The target is an Rrf2 family transcriptional regulator from Gammaproteobacteria.

Target sequence: MKISSKARYAIQSMLQLALSPDARPVTLSQLTQQQGISPSYLEQLLAGLRGQTLVSGVRGPGGGYRLAKAADKISIEDIIIAVHEEHVIRPPKSQHEDSLYNDMWWDLSERLQSFLTGISLADLMAREDVQRHLHEQHLLKGRQPETMA

Starting binder sequence: SSEEVDRLVAAAFASKDAYEVYEIFQKLRKIWREMGISPEEIENMIDLLKIVLFVLDPKVYDEYEKVEEAAQ

Predicted starting complex, target first:
Amino acid sequence: MKISSKARYAIQSMLQLALSPDARPVTLSQLTQQQGISPSYLEQLLAGLRGQTLVSGVRGPGGGYRLAKAADKISIEDIIIAVHEEHVIRPPKSQHEDSLYNDMWWDLSERLQSFLTGISLADLMAREDVQRHLHEQHLLKGRQPETMA
Amino acid sequence: SSEEVDRLVAAAFASKDAYEVYEIFQKLRKIWREMGISPEEIENMIDLLKIVLFVLDPKVYDEYEKVEEAAQ
């Protein structure tokens, strides 16, 4: 799996939890359906997020997942690290790895982290374009109303 | 050079035009190819850039994915 896909699905899931009306828990089915990924894959991401105390599970009817911390206490870097098990994203495995590529990867990764420094989940939630983006994907993927009118 | 890569990365993240981002990423691919980085490794580095692009501007990210797909 590409590292950008892992990071994107994790961030989108966190935003879905954070933007849930009345902080209602979001079910695994809702998360998978809206993102078009397998429940098994999303459960792996959620396990990483739970392991870093970014989400918690809620049992029983009306249960699912919700944030374990306030959104302003969750950095985007925290989310990326939680699903990749490292503080810094490591290069994907390669059969013919060399030291130039590894050096460039770490240099690039460090530069990219500087663009993300200080961005919280709350910062993303507050952006109108992010809310619109998630709303549009929700309407496209999660819309199932039967209308008889 | 490292400075050229930094300049291109900053320009890509400042852009609101997915075609411009695609062109910038093509320049980065060329630089890395000329340094001897394999196509697979280059795509891994582009993939890192996509994470940040998504975080900074998910609309441009979505449009970029369409531009990239159409170009292949």

All structures and binding outcomes here are computed, and none has been tested by experiment.

## Variant 1: Ala10

Histidine goes in place of the binder's Ala10, a helix 1 residue that grazes target Phe115. With this replacement, predicted binding stays about the same. The histidine rests more fully against Phe115, but to no apparent benefit, so the starting binder remains the working design.

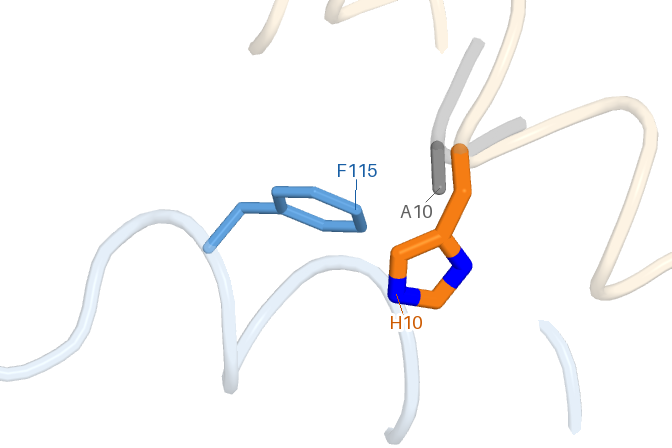
Histidine in place of Ala10 near target Phe115, with the old side chain gray, the new one orange and target residues blue. Dashes in these pictures mark polar contacts in a single prediction; the description keeps to bonds found in a majority of the models.

## Variant 2: Asp47

Proline replaces Asp47 in helix 3, which touches target Lys2 and hydrogen-bonds to Ser4 and the backbone of Ile3 and Ser4. Modelled binding holds steady, and the aspartate stays. Proline trades those bonds for contact with target Met1, while the binder shifts and helix 1 finds new contacts that may compensate.

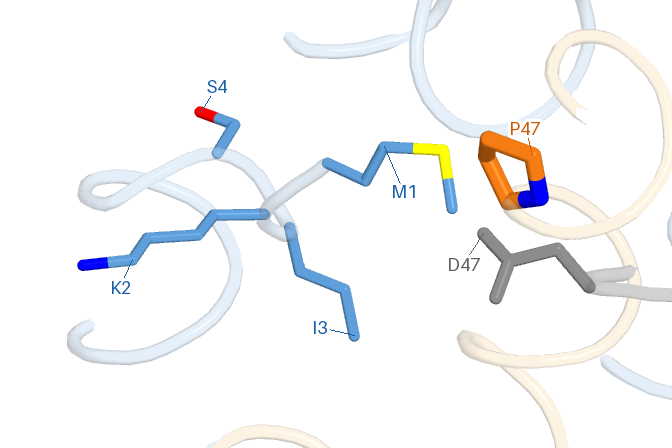
Proline in place of Asp47, with target Met1, Lys2, Ile3 and Ser4.

## Variant 3: Ser38 and Glu41

Proline replaces Ser38, a loop residue with no steady target contact, and aspartate replaces Glu41, which lies against target Tyr101 from helix 3. Binding appears enhanced in the model, and this becomes the working design.

Asp41 hydrogen-bonds to Tyr101 and Pro38 brushes it. The binder also resettles, bringing its Trp32 and Ile37 against target Trp105. A stiffer loop could favor that arrangement, but neither replacement can be credited alone.

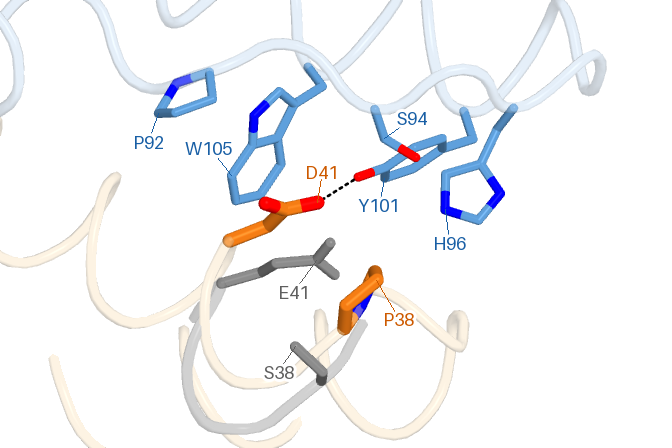
Proline in place of Ser38 and aspartate in place of Glu41, with the old binder laid onto the new pose near target Pro92, His96, Tyr101 and Trp105.

## Variant 4: Leu56

Proline replaces Leu56, which ends helix 3 and contacts target Val130 and Leu134. The predicted complex is looser than with the working design, so leucine stays. Proline makes a backbone hydrogen bond to target Arg127, but the leucine's contacts go, as does neighboring Val55's bond to that arginine. Proline probably both covers less nonpolar surface and distorts the helix end.

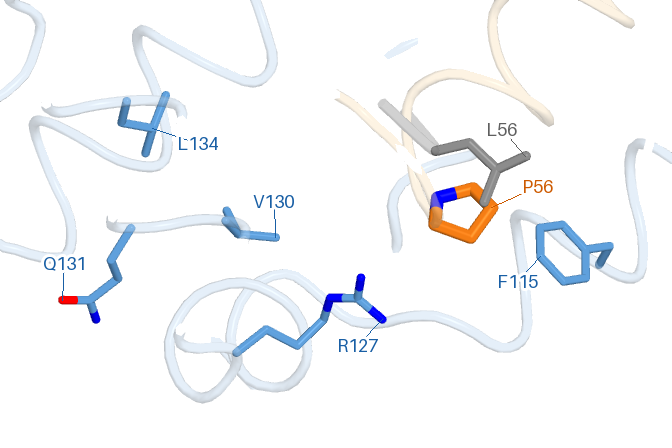
Proline in place of Leu56, with target Phe115, Arg127, Val130 and Leu134.

## Variant 5: Leu49 and Glu68

Arginine replaces Leu49, which meets target Leu112 from helix 3, and aspartate replaces Glu68, which skims target Met1 from helix 4. The binder is predicted to hold the target far more loosely, and neither replacement is kept.

Arg49 lies against target Leu108 instead, Asp68 has no steady contact, and the shifted binder loses the salt bridge from its Asp6 to target Arg111. A charge among leucines is the likelier culprit, though this pair cannot establish that.

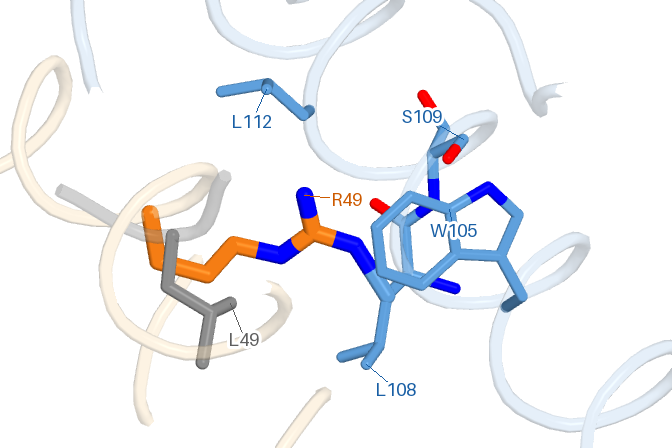
Arginine in place of Leu49, with the old binder laid onto the new pose near target Trp105, Leu108, Ser109 and Leu112.

## Variant 6: Met45

Phenylalanine replaces Met45, whose side chain reaches from helix 3 to target Trp105, Leu108 and Ser109. Computed binding drops sharply, so methionine stays. The ring still touches Trp105 and Leu108 but misses Ser109, and binder Trp32 loses both Trp105 and Leu108. A flexible methionine apparently fits where a broad, rigid ring crowds out its neighbor.

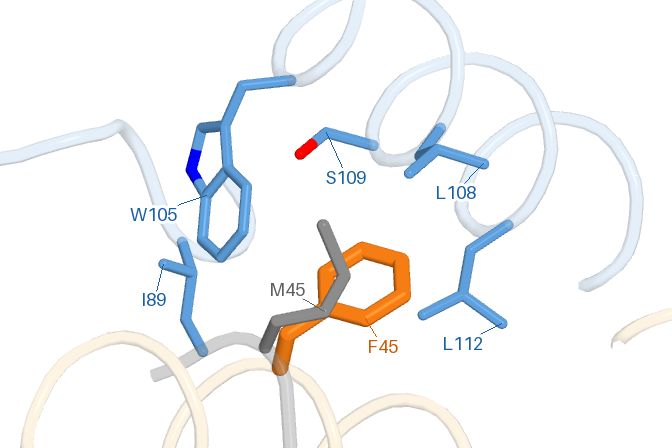
Phenylalanine in place of Met45, with target Ile89, Trp105, Leu108, Ser109 and Leu112.

## Variant 7: Ile42

Valine replaces Ile42, a helix 3 residue just within reach of target Trp105. With valine there, binding is expected to stay about the same, and the working design is unchanged. The shorter side chain has no steady target contact and the binder shifts, suggesting that the original touch contributes little.

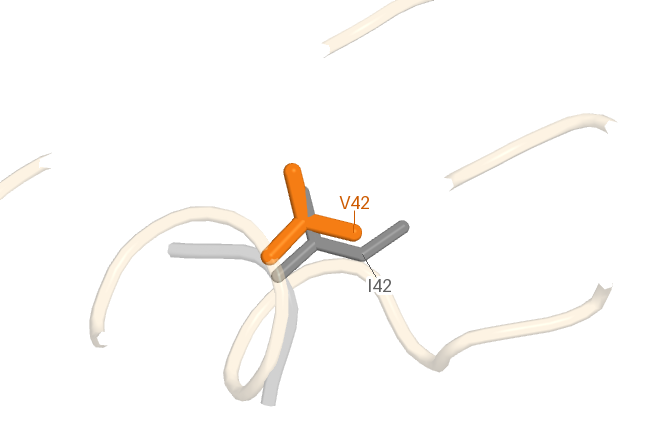
Valine in place of Ile42, with the old binder laid onto the new pose and no target residue close enough to draw.

## Variant 8: Asp41

Isoleucine replaces Asp41, the helix 3 residue hydrogen-bonded to target Tyr101. Predicted binding holds steady, and aspartate is retained. The binder shifts, with isoleucine leaning against the tyrosine. Tyr101 offers both a hydroxyl and a ring, so either kind of partner may serve, and the hydrogen bond looks dispensable.

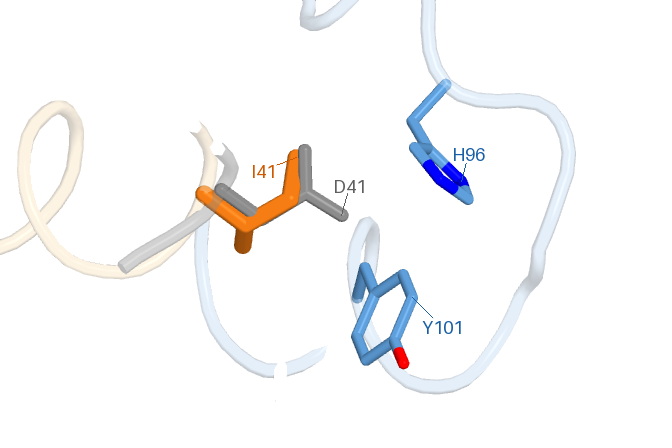
Isoleucine in place of Asp41, with the old binder laid onto the new pose near target His96 and Tyr101.

## Variant 9: Phe54

Glutamine replaces Phe54, which spans target Arg8, Ile11 and Gln12 from helix 3. Modelled binding appears unaffected, and phenylalanine stays. Glutamine keeps only Arg8, yet the lost contacts carry no evident cost. This partly polar patch may accept an amide about as readily as a ring.

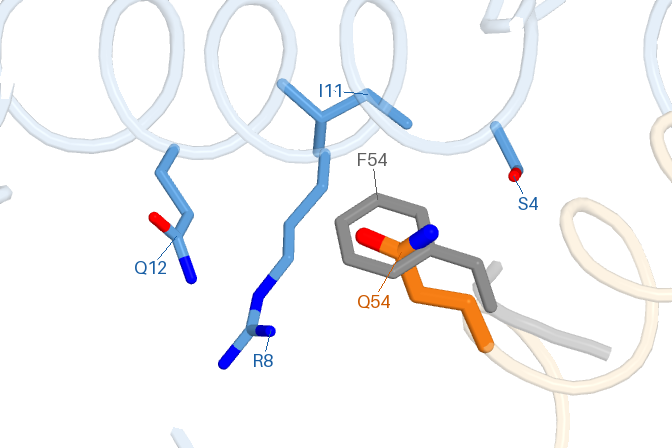
Glutamine in place of Phe54, with target Ser4, Arg8, Ile11 and Gln12.

## Variant 10: Ile37

Glutamate replaces Ile37, a loop residue nestled against target Tyr101 and Trp105. The modelled complex is likely looser, and the replacement is dropped. Glutamate finds no steady partner, and as the binder shifts, its Trp32 loses target Leu108 and its Met35 loses target Met104. A carboxylate is presumably a poor match for these aromatic faces.

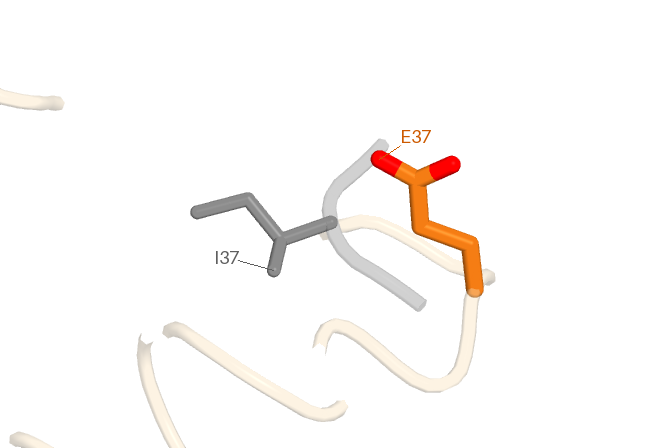
Glutamate in place of Ile37, with the old binder laid onto the new pose and no target residue close enough to draw.

## Variant 11: Tyr61

Phenylalanine replaces Tyr61, which lies along target Arg8 from helix 4. The binder is predicted to grip more tightly, and this becomes the working design.

The ring still meets Arg8, while binder Val55 gains target Leu116 and binder Asp41 loses its bond to Tyr101. Removing the hydroxyl may avoid burying a poorly satisfied polar group, but the contacts do not clearly explain the gain.

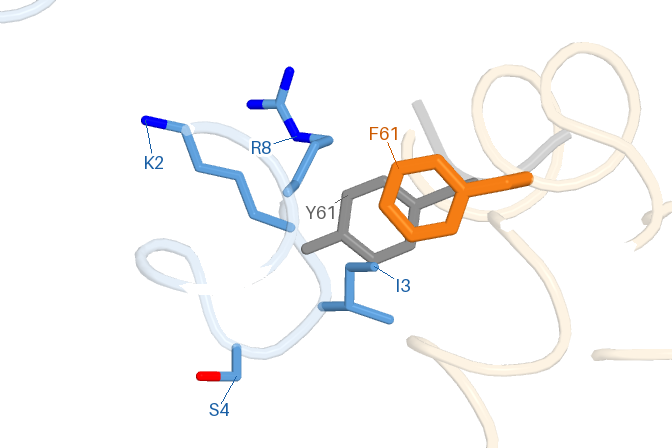
Phenylalanine in place of Tyr61, with target Lys2, Ile3, Ser4 and Arg8.

## Variant 12: Lys59

Glutamate replaces Lys59 in helix 4, which only brushes target His133. Computed binding holds steady, so lysine stays. The glutamate forms a salt bridge with target Arg132 but also sits near target Glu136, and the attraction and repulsion may roughly cancel.

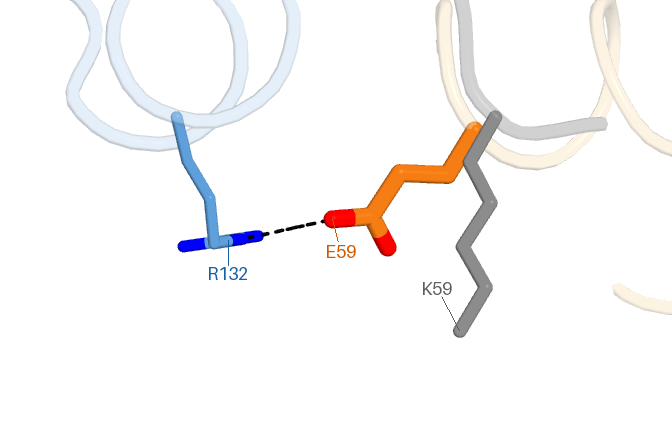
Glutamate in place of Lys59, with target Arg132.

## Variant 13: Leu49

Arginine replaces Leu49, this time alone, at its contact with target Leu112. Binding is predicted to weaken, and leucine stays. Arginine lies against target Leu108 and hydrogen-bonds to its backbone, but leaves Leu112, and binder Val55 loses target Leu116.

That bond probably cannot repay putting a charge on a hydrophobic face. The larger drop in variant 5 could reflect either Asp68 or the different working design.

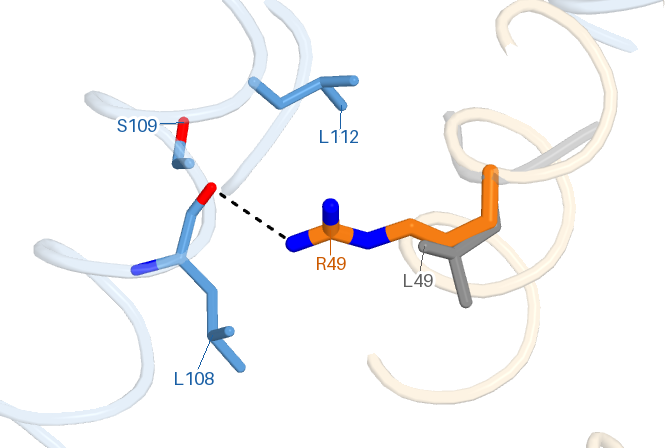
Arginine in place of Leu49, with target Leu108, Ser109 and Leu112.

## Variant 14: Lys50

Tyrosine replaces Lys50, a helix 3 residue in glancing contact with target Lys2. Predicted binding is essentially unchanged, and lysine is retained. The tyrosine only skims target Ser4, while other contacts come and go. This position seems too peripheral for a ring to bury much surface.

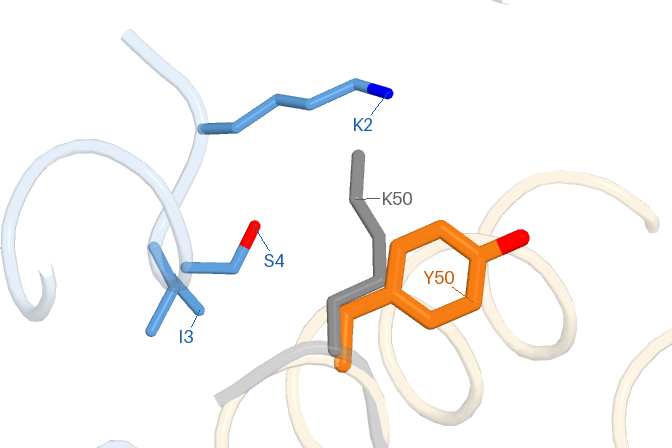
Tyrosine in place of Lys50, with target Lys2, Ile3 and Ser4.

## Variant 15: Pro58

Methionine replaces Pro58, which sits against target His133 from helix 4. Binding appears enhanced in the model, and this becomes the working design.

Methionine reaches target Val130 as well as His133. Elsewhere, binder Asp62 gains a salt bridge with target Arg8, and binder Leu48 regains target Ile89. The longer, pliable side chain probably covers nonpolar surface that proline leaves open.

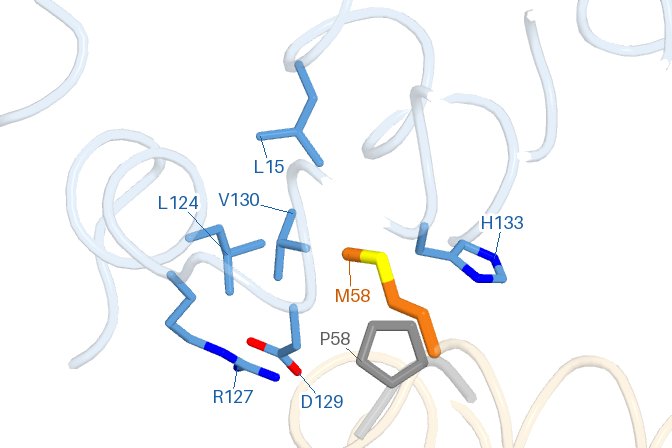
Methionine in place of Pro58, with target Leu15, Leu124, Arg127, Val130 and His133.

## Variant 16: Trp32 and Met45

Leucine replaces Trp32 in helix 2, and isoleucine replaces Met45 in helix 3. Both original residues contact target Trp105 and Leu108, and Met45 also reaches Ser109. The predicted complex is looser, so neither replacement is kept.

Leu32 meets target Met104 instead, while Ile45 keeps Trp105 and Leu108 but misses Ser109. The shorter pair probably fills this site less well, though their individual effects cannot be separated.

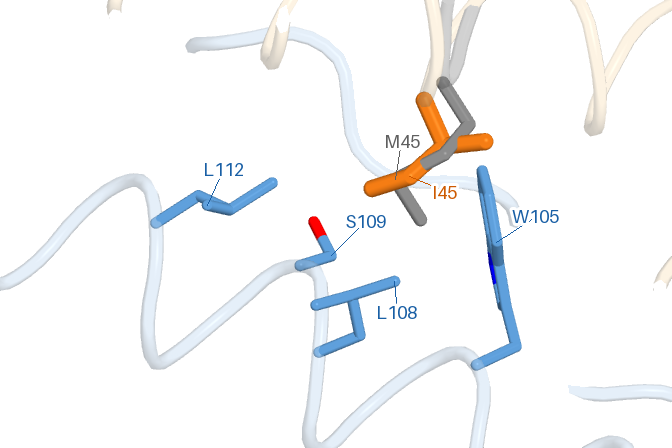
Isoleucine in place of Met45, with target Trp105, Leu108, Ser109 and Leu112.

## What the target favors

The best design is variant 15, carrying proline in place of Ser38, aspartate in place of Glu41, methionine in place of Pro58 and phenylalanine in place of Tyr61. Its interface is confidently modelled, and its predicted binding is far better than the starting binder's.

Final binder sequence: SSEEVDRLVAAAFASKDAYEVYEIFQKLRKIWREMGIPPEDIENMIDLLKIVLFVLDMKVFDEYEKVEEAAQ

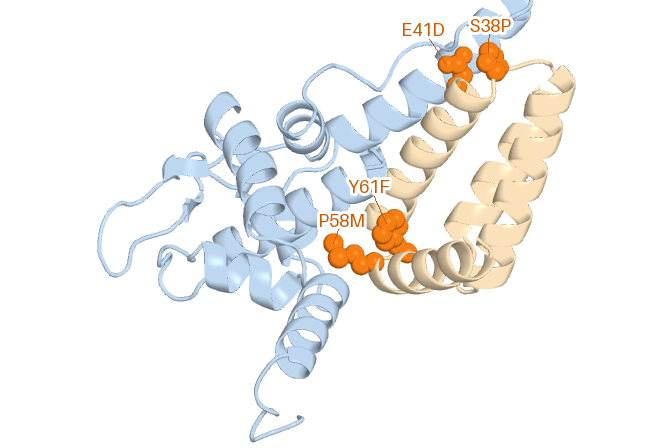
The whole final complex, with the target pale blue, the binder pale orange and side chains that differ from the start as orange spheres.

The predictions favor well-fitted hydrophobic side chains along the target helix bearing Trp105, Leu108 and Leu112. The binder supplies Trp32, Ile37, a flexible Met45 and Leu49. Its Leu48, Ile51, Val52 and Val55 extend that surface, though none was varied.

Further along, the models prefer leucine at binder position 56, methionine at 58 against target Val130 and His133, and phenylalanine at 61 beside target Arg8. Pro38 and Asp41 are favored as a pair, although position 41 also accepts isoleucine.

The predictions argue against glutamate at binder position 37, arginine at 49, phenylalanine at 45, proline at 56, and shortening 32 and 45 together. Positions 10, 42, 47, 50, 54 and 59 each tolerate the one replacement tried, and a new hydrogen bond or salt bridge does not by itself ensure tighter predicted binding.